# A minibinder for acyl carrier protein

The target is acyl carrier protein from the Rhizobium/Agrobacterium group.

Target sequence: MVSFSVPTDTAVSEIRNRVTKIIGEQLGIADDKIVDTADFSEDLNADSLEVVQIVMEIEEEFGIEIPDAAADSLSTVGDAIRFIQLATT

Starting binder: SNEQAYIAEMNRIFREVRGLYEEAVATGENLREVQDAIVESAKEIYRVERAAAAREPGSAPRLKEVLQEILRQLQAMFRQLMRMARAQQ

Here is the predicted structure of the unmutated complex.
């Protein structure tokens, strides 16, 4: 039995994989550092320009808009994944 | 074609902030303010590229190339200002 209206573990895993690739390429860091609890600034050492670029690449990848106020509230990788889940359903 | 006009606008925004950057490097002053200006310029250039690509989809590959080159230069400028600011502390 398949549900098309509810996110699956596969759908969440695909979002995470695409987000991990964006962050890893932008920051030049290994995938094993890009965990859901990682803070962009404190844990991944992203500067404010790098965060803007990551947010813009996410918008393009997923076809969504992330208003500046929402972007400012995205502290961790998990925050970004959750936002994408909500914006794409 | 409007492609040249969009490229000119992206380059105009870039040249304005590059001027601020050059002055900050020369004086050692306003380092944080110019870092903030670089972030805002990056957002504006992204918005120009996105709007232009939506209006002229055939121009999108060329506009993306221009965007990528500008972002590379903004990154280099931003990192230099960060390094200078740390040296002053």
């Amino acid at each position: 039995m398949v549900s098309f209206s509810v996110p699956t573990d596969t759908a969440v895993s695909e979002i995470r994989n695409r987000v991990t690739k964006i962050i890893g390429e932008q920051l030049g860091i290994a995938d094993d550092k890009i965990v859901d609890t990682a803070d962009f600034s404190e844990d991944l050492n992203a500067d404010s320009l790098e965060v803007v670029q990551i947010v813009m690449e996410i918008e393009e990848e997923f076809g969504i808009e992330i208003p500046d106020a929402a972007a400012d509230s995205l502290s961790t990788v998990g925050d970004a994944i959750r936002f994408i889940q909500l914006a794409t359903t | 074609s409007n492609e040249q006009a969009y490229i000119a606008e992206m380059n105009r925004i870039f040249r304005e902030v590059r001027g601020l950057y050059e002055e900050a490097v020369a004086t050692g002053e306003n380092l944080r303010e110019v870092q903030d200006a670089i972030v805002e310029s990056a957002k504006e250039i992204y918005r120009v590229e996105r709007a232009a690509a939506a209006r002229e989809p055939g121009s999108a590959p060329r506009l993306k190339e221009v965007l990528q080159e500008i972002l590379r230069q903004l990154q280099a400028m931003f990192r230099q200002l960060m390094r200078m600011a740390r040296a002053q502390q």

All structures here are predicted, and every binding outcome is computed from their interfaces rather than measured.

## The two contact helices

In trial 1, what do p.Val39Ile and p.Tyr46Trp, both in helix 2, do to the starting binder?

Predicted binding is improved. Binder Tyr46 rests on target Met56 alone, whereas the broader Trp46 ring also covers Gln53 and Glu57. Binder Ile39 keeps valine's contact with target Leu49 but not Ser48, and binder Arg47 loses its salt bridge to target Asp68. The larger ring plausibly outweighs these losses, though neither replacement is tested alone. Both carry forward into the current lead.

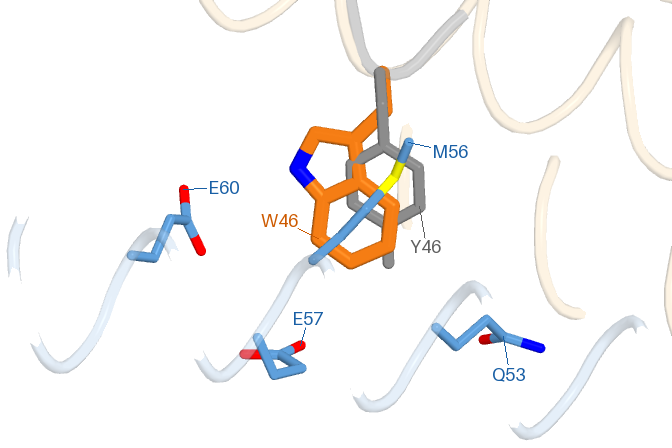
The p.Tyr46Trp replacement, with the old side chain gray, the new one orange, and target Gln53, Met56, Glu57 and Glu60 blue. In every panel, a dashed line is a polar contact in that particular model; the text goes by what most predictions agree on, which may be fewer bonds.

How does helix 2 respond to p.Ile39Met, p.Trp46Leu and p.Arg50Asn in trial 2?

Predicted affinity falls sharply, and the binder has no reliable placement. In the current lead, Ile39 meets target Leu49, Trp46 covers the target's Met56 patch, and Arg50 bonds to target Glu59 and the Met56 backbone. Leucine offers less surface than tryptophan, and asparagine lacks arginine's reach and charge, so several supports may fail together.

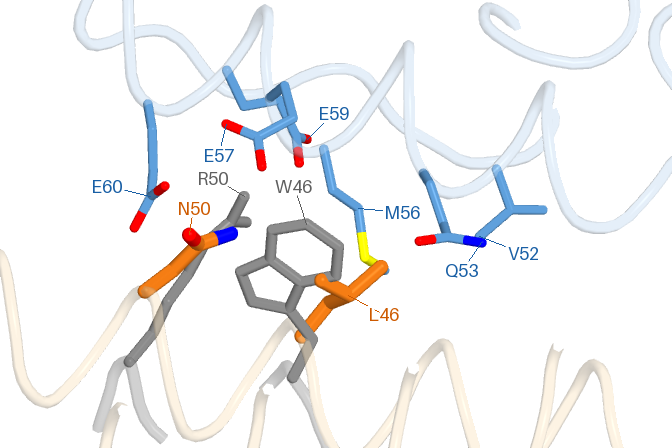
The p.Trp46Leu and p.Arg50Asn replacements, overlaid on the earlier pose, near target Gln53, Met56 and Glu59.

What follows from p.Phe78Ile and p.Met82His, in helix 3, in trial 3?

The pair is predicted to be deleterious. Binder Phe78 lies against target Asp47 and Leu49, with binder Met82 also on Asp47. The variant docks differently: Ile78 meets target Met56, while His82 touches target Met56 and Glu60 and hydrogen-bonds to Glu59. The original side chains may help hold this end of the helix in place.

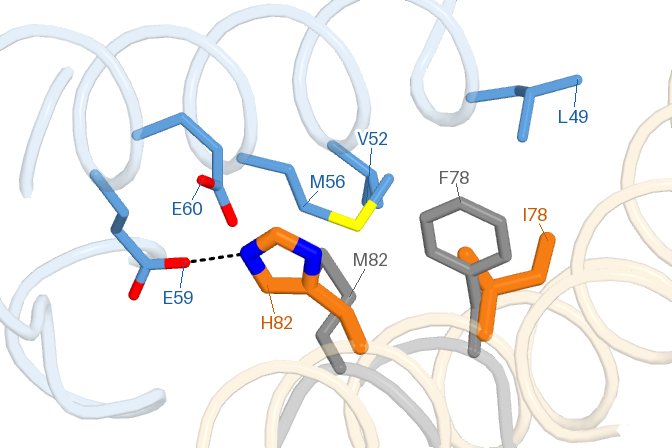
The p.Phe78Ile and p.Met82His replacements, with the old binder overlaid on the new pose, near target Leu49, Met56, Glu59 and Glu60.

Trial 4 brings p.Leu74Gly and p.Phe78Leu to helix 3. How do they fare?

They are expected to hurt badly, and no dependable complex emerges. Binder Leu74 only grazes target Leu49, but glycine tends to destabilize helices. Leucine at 78 also removes the aromatic face that covers target Asp47 and Leu49. Either effect could contribute.

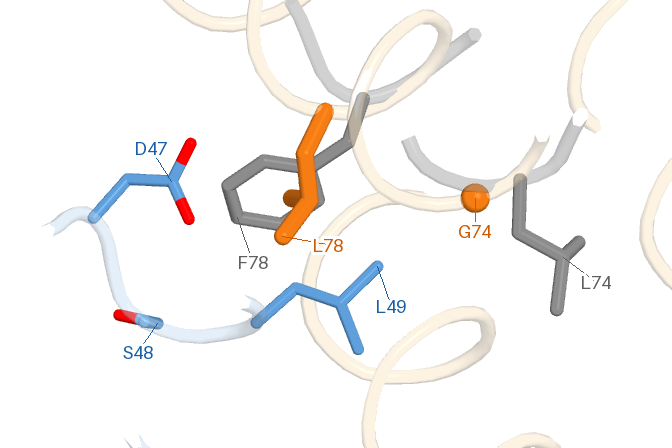
The p.Phe78Leu and p.Leu74Gly replacements beside target Asp47, Ser48 and Leu49.

What happens in trial 5, with p.Ile39Thr in helix 2 and p.Gln75Arg in helix 3?

Predicted binding is greatly reduced, leaving the docking uncertain. Both original residues touch target Leu49, and binder Gln75 also hydrogen-bonds to target Asp47 and Gln53. Threonine is a less hydrophobic partner for leucine, and arginine may be too long to reproduce glutamine's bonds.

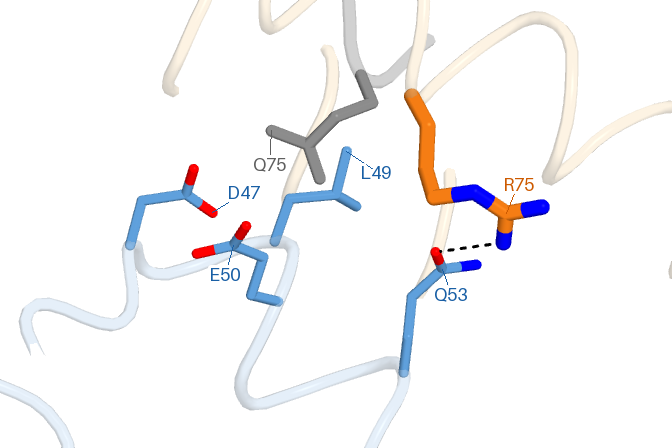
The p.Gln75Arg replacement among target Asp47, Leu49, Glu50 and Gln53.

And in trial 6, with p.Lys43Ile in helix 2 and p.Gln75His in helix 3?

This pair is predicted to be strongly deleterious, with no trustworthy binding geometry. Binder Lys43 lays its carbon chain on target Val52 and Met56 and pairs its charge with Asp68, a salt bridge isoleucine cannot make. Histidine is polar, but its rigid ring may miss the hydrogen bonds that Gln75 supplies. The current lead still comes from trial 1.

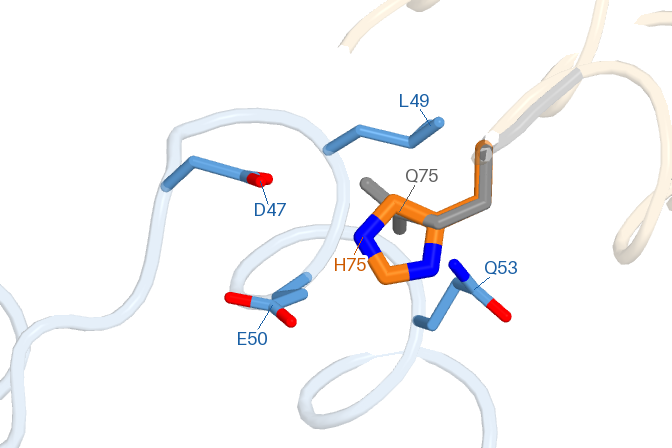
The p.Gln75His replacement, overlaid on the earlier pose, with target Asp47, Leu49, Glu50 and Gln53.

## The target's acidic side chains

What is the effect of p.Gln68Lys and p.Arg79Lys, both in helix 3, in trial 7?

Predicted affinity rises. Binder Arg79 pairs only with target Glu50, while Lys79 bridges both Asp47 and Glu50. Binder Gln68 brushes target Glu57, and Lys68 has no lasting partner. Elsewhere, binder Trp46 gains a hydrogen bond to target Glu60, and binder Glu40 no longer sits close to the like-charged target Asp68. The double salt bridge is a plausible but unisolated cause. Both replacements join the current lead.

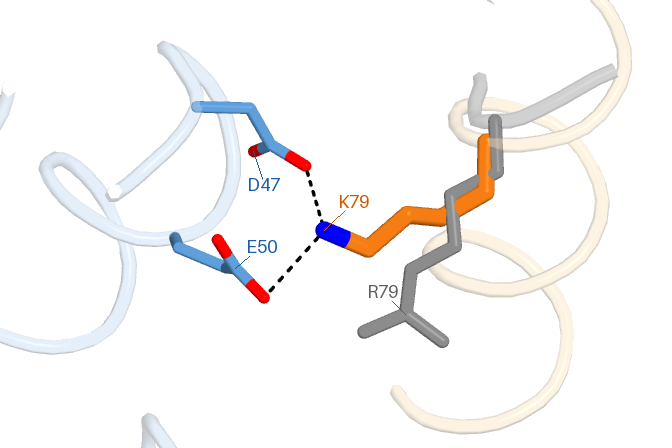
The p.Arg79Lys replacement beside target Asp47 and Glu50.

Trial 8 reverses two helix 2 charges with p.Lys43Glu and p.Glu49Lys. What results?

The swap is expected to hurt. Binder Lys49 turns a like-charge encounter with target Glu60 into a salt bridge. However, binder Glu43 faces target Asp68 with the same charge and gives up lysine's contacts with Val52 and Met56. Binder Trp46 also loses its contact with target Gln53 and its bond to Glu60. These costs appear to exceed the gain.

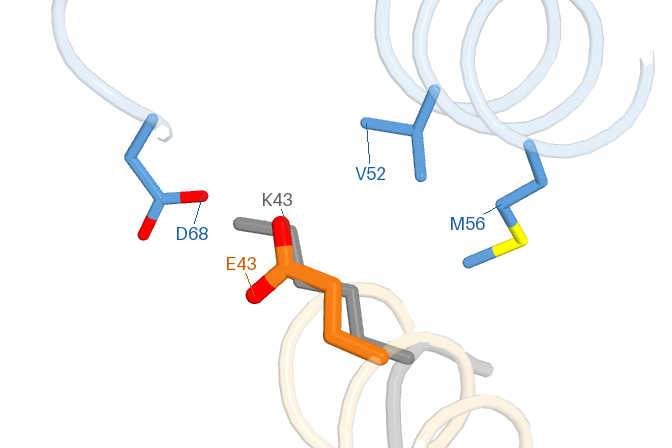
The p.Lys43Glu replacement near target Val52, Met56 and Asp68.

How do p.Trp46Val and p.Glu49Ile, again in helix 2, perform in trial 9?

Predicted binding is severely reduced, and the binder cannot be placed with confidence. Isoleucine removes a negative charge near target Glu60, but valine is probably too small to span target Gln53, Met56 and Glu57 as tryptophan does, and its side chain cannot hydrogen-bond to Glu60.

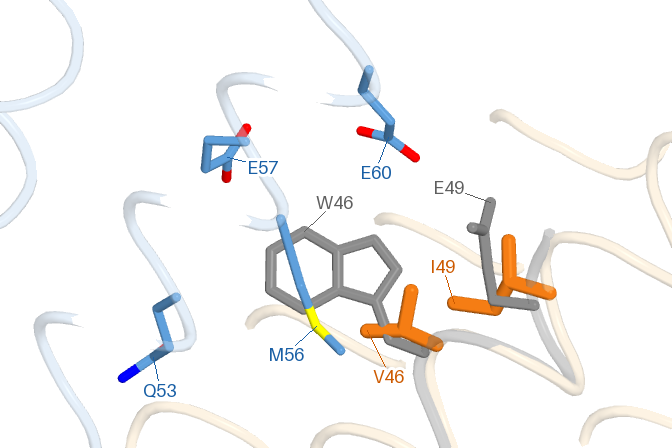
The p.Trp46Val and p.Glu49Ile replacements, overlaid on the earlier pose, with target Gln53, Met56, Glu57 and Glu60.

## Along the target helix from Leu49 to Met56

In trial 10, what comes of p.Glu29Arg in a loop and p.Leu71Phe in helix 3?

Predicted affinity falls. Binder position 29 makes no persistent contact either way. Binder Leu71 only skims target Gln53, whereas Phe71 presses on Gln53 and Met56. Binder Trp46 trades target Gln53 and Glu57 for Val55 and Glu59, and target Asp68 switches from binder Lys43 to Arg47. The added bulk may disturb neighboring contacts more than it contributes.

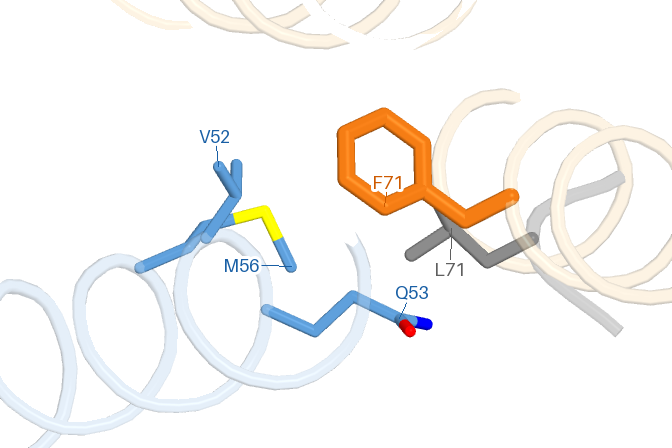
The p.Leu71Phe replacement beside target Val52, Gln53 and Met56.

What about p.Leu71Tyr with p.Phe78Lys, both in helix 3, in trial 11?

They are predicted to be highly deleterious. Binder Tyr71 spreads across target Leu49, Val52, Gln53 and Met56, and Lys78 forms salt bridges with target Asp47 and Glu50 but drops phenylalanine's Leu49 contact. The binder shifts: its Ile39 leaves target Leu49, and its Lys43 loses target Val52 and Asp68. The new contacts apparently cannot make up for the arrangement they displace.

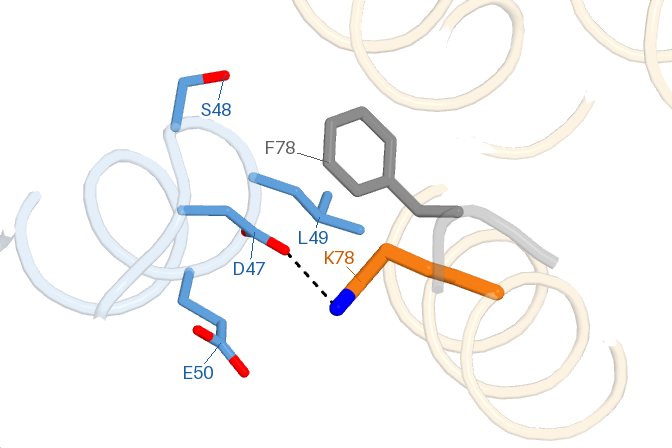
The p.Phe78Lys replacement with target Asp47, Ser48, Leu49 and Glu50.

## Around target Glu59, Glu60 and Asp68

Trial 12 combines p.Gln4Arg in helix 1 with p.Lys43Arg and p.Val48His in helix 2. Which way does it go?

Predicted binding is reduced. Binder positions 4 and 48 have no stable target partners before or after. Arg43 keeps target Val52, leaves Met56, and lies along Asp68 while its salt bridge moves to Asp72. Binder Arg47 picks up target Asp68, but Trp46 loses its bond to target Glu60. These mixed changes do not clearly explain the result.

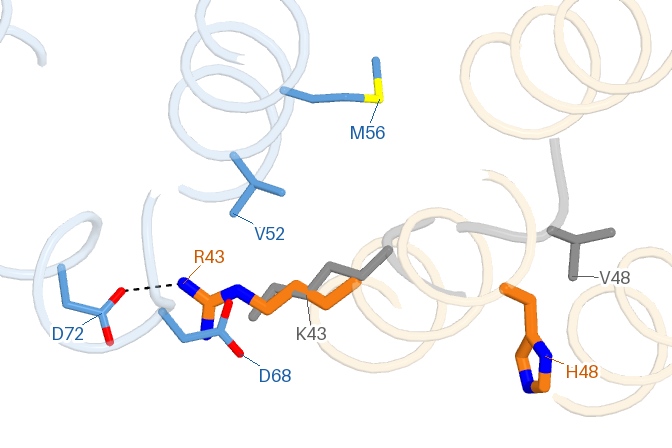
The p.Lys43Arg and p.Val48His replacements with target Val52, Met56, Asp68 and Asp72.

How does p.Lys43Arg fare in trial 13, alongside p.Asn11Leu in helix 1 and p.Asn30Gly in a loop?

This set is also expected to hurt. Binder positions 11 and 30 hold no regular contact with the target, and Arg43 and Arg47 behave as in trial 12. Binder Trp46 loses both its bond to target Glu60 and its contact with Gln53. Arg43 is the shared replacement, but its companions could affect the binder's fold, so the cause stays open.

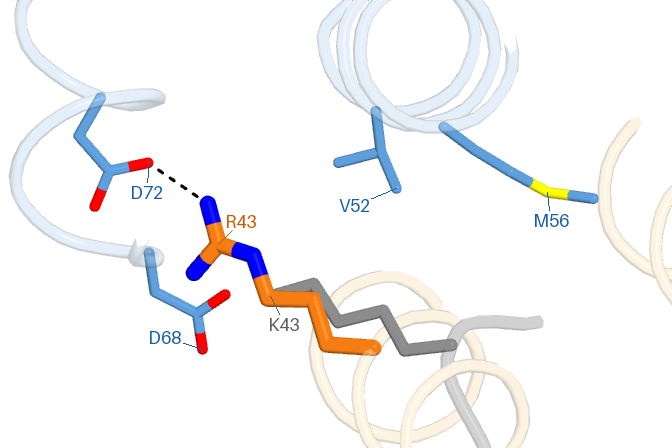
The p.Lys43Arg replacement near target Val52, Met56, Asp68 and Asp72.

What do p.Arg50Lys in helix 2 and p.Gln75Arg in helix 3 produce in trial 14?

Predicted affinity falls steeply, and the binder docks another way. Its Lys50 retains none of arginine's hold on target Glu59 and the Met56 backbone. Binder Arg75 leaves glutamine's site around target Asp47 and Gln53 for Met56, Glu59, Asp68 and the Ile66 backbone. Together with trials 5 and 6, this suggests that Gln75 helps set the orientation, although it is never replaced alone.

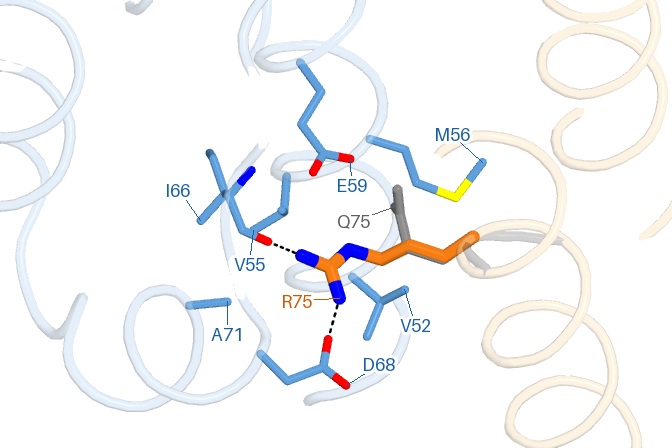
The p.Gln75Arg replacement, with the old binder overlaid on the new pose, near target Met56, Glu59, Ile66 and Asp68.

Where does trial 15 land, with p.Trp46Gln in helix 2 and p.Met82Asn in helix 3?

The combination is predicted to be deleterious. Binder Gln46 keeps target Met56 and hydrogen-bonds to Glu59, but lacks tryptophan's contacts with Gln53, Glu57 and Glu60. Binder Asn82 hardly reaches methionine's partner, target Asp47, which also loses its bond to binder Gln75. Reduced packing probably outweighs a new salt bridge from binder Arg50 to target Glu65. The current lead remains that of trial 7.

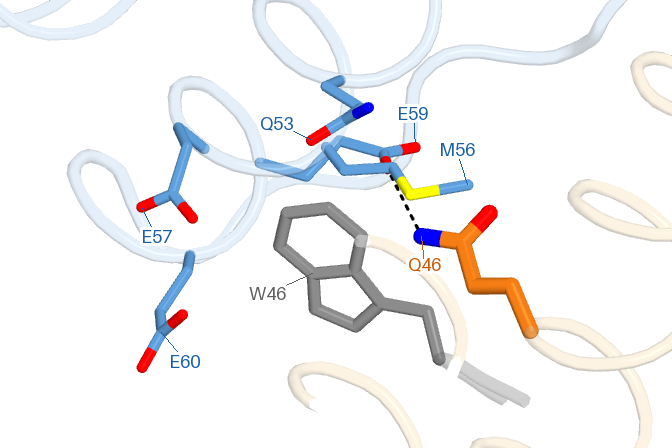
The p.Trp46Gln replacement among target Gln53, Met56, Glu57, Glu59 and Glu60.

In trial 16, what happens when helix 2 takes p.Lys43Arg, p.Glu44Arg and p.Glu49Tyr?

Predicted binding is improved, and all three replacements are kept. Binder Tyr49 rests against target Glu60 and hydrogen-bonds to it, where glutamate presented a like charge. Binder Arg43 again leaves target Met56, but now bridges both Asp68 and Asp72, with binder Arg47 also on Asp68. Binder Trp46 moves off target Gln53 and Glu57 and switches its hydrogen bond from Glu60 to Glu59, while binder Leu71 reaches target Met56. Binder position 44 has no consistent contact, though a positive charge there may suit this acidic surface. Given trials 12 and 13, the value of Arg43 seems to depend on context, and no single replacement can take the credit.

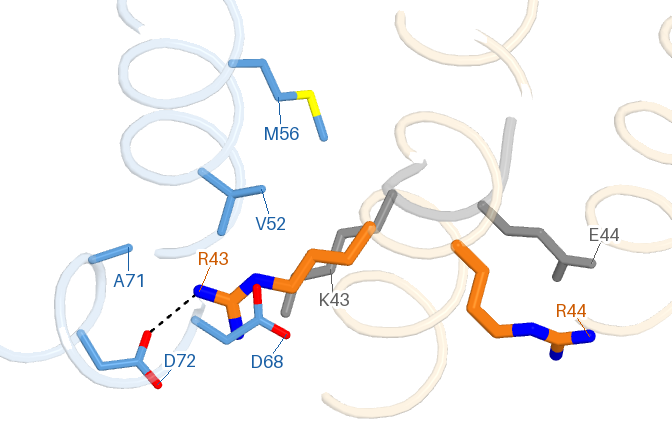
The p.Lys43Arg and p.Glu44Arg replacements with target Val52, Met56, Asp68 and Asp72.

## The whole interface

The best design overall comes from trial 16, with predicted binding greatly improved over the start. It carries p.Val39Ile, p.Lys43Arg, p.Glu44Arg, p.Tyr46Trp, p.Glu49Tyr, p.Gln68Lys and p.Arg79Lys.

Final binder: SNEQAYIAEMNRIFREVRGLYEEAVATGENLREVQDAIIESARRIWRVYRAAAAREPGSAPRLKEVLKEILRQLQAMFKQLMRMARAQQ

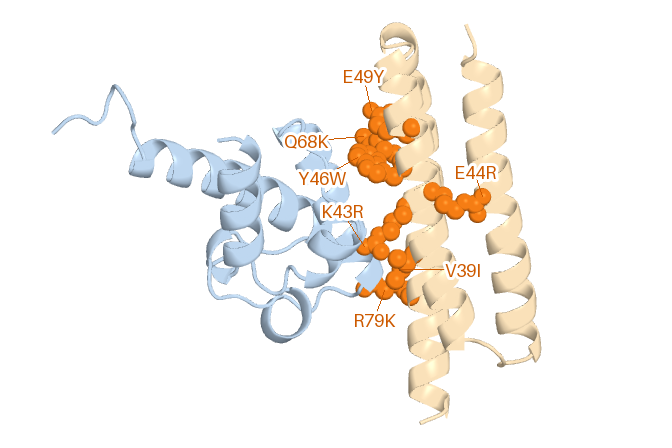
The final complex, with the target pale blue, the binder pale orange, and side chains that differ from the start as orange spheres.

The predictions favor a binder that covers target Leu49 and Met56 with nonpolar surface and meets the surrounding acids with positive charges and hydrogen bonds. Because replacements came in groups, each preference is an inference. On the binder, that means a broad ring such as Trp46 over target Met56, with Leu71 alongside. Binder Ile39 and Phe78 cover target Leu49, binder Met82 lies on target Asp47, and the neutral amide of binder Gln75 links target Asp47 and Gln53.

Around this core, the favored binder offers Lys79 to target Asp47 and Glu50, Arg50 to target Glu59, and Tyr49 and Lys64 to target Glu60. Long basic side chains at binder positions 43 and 47 serve the target's Asp68 and Asp72 patch.

The predictions disfavor designs with smaller side chains at binder position 46, nonaromatic ones at 78, bulky rings at 71, arginine or histidine at 75, or no positive charge at 43. They also warn against extra contacts that come at the price of moving the binder from its established position.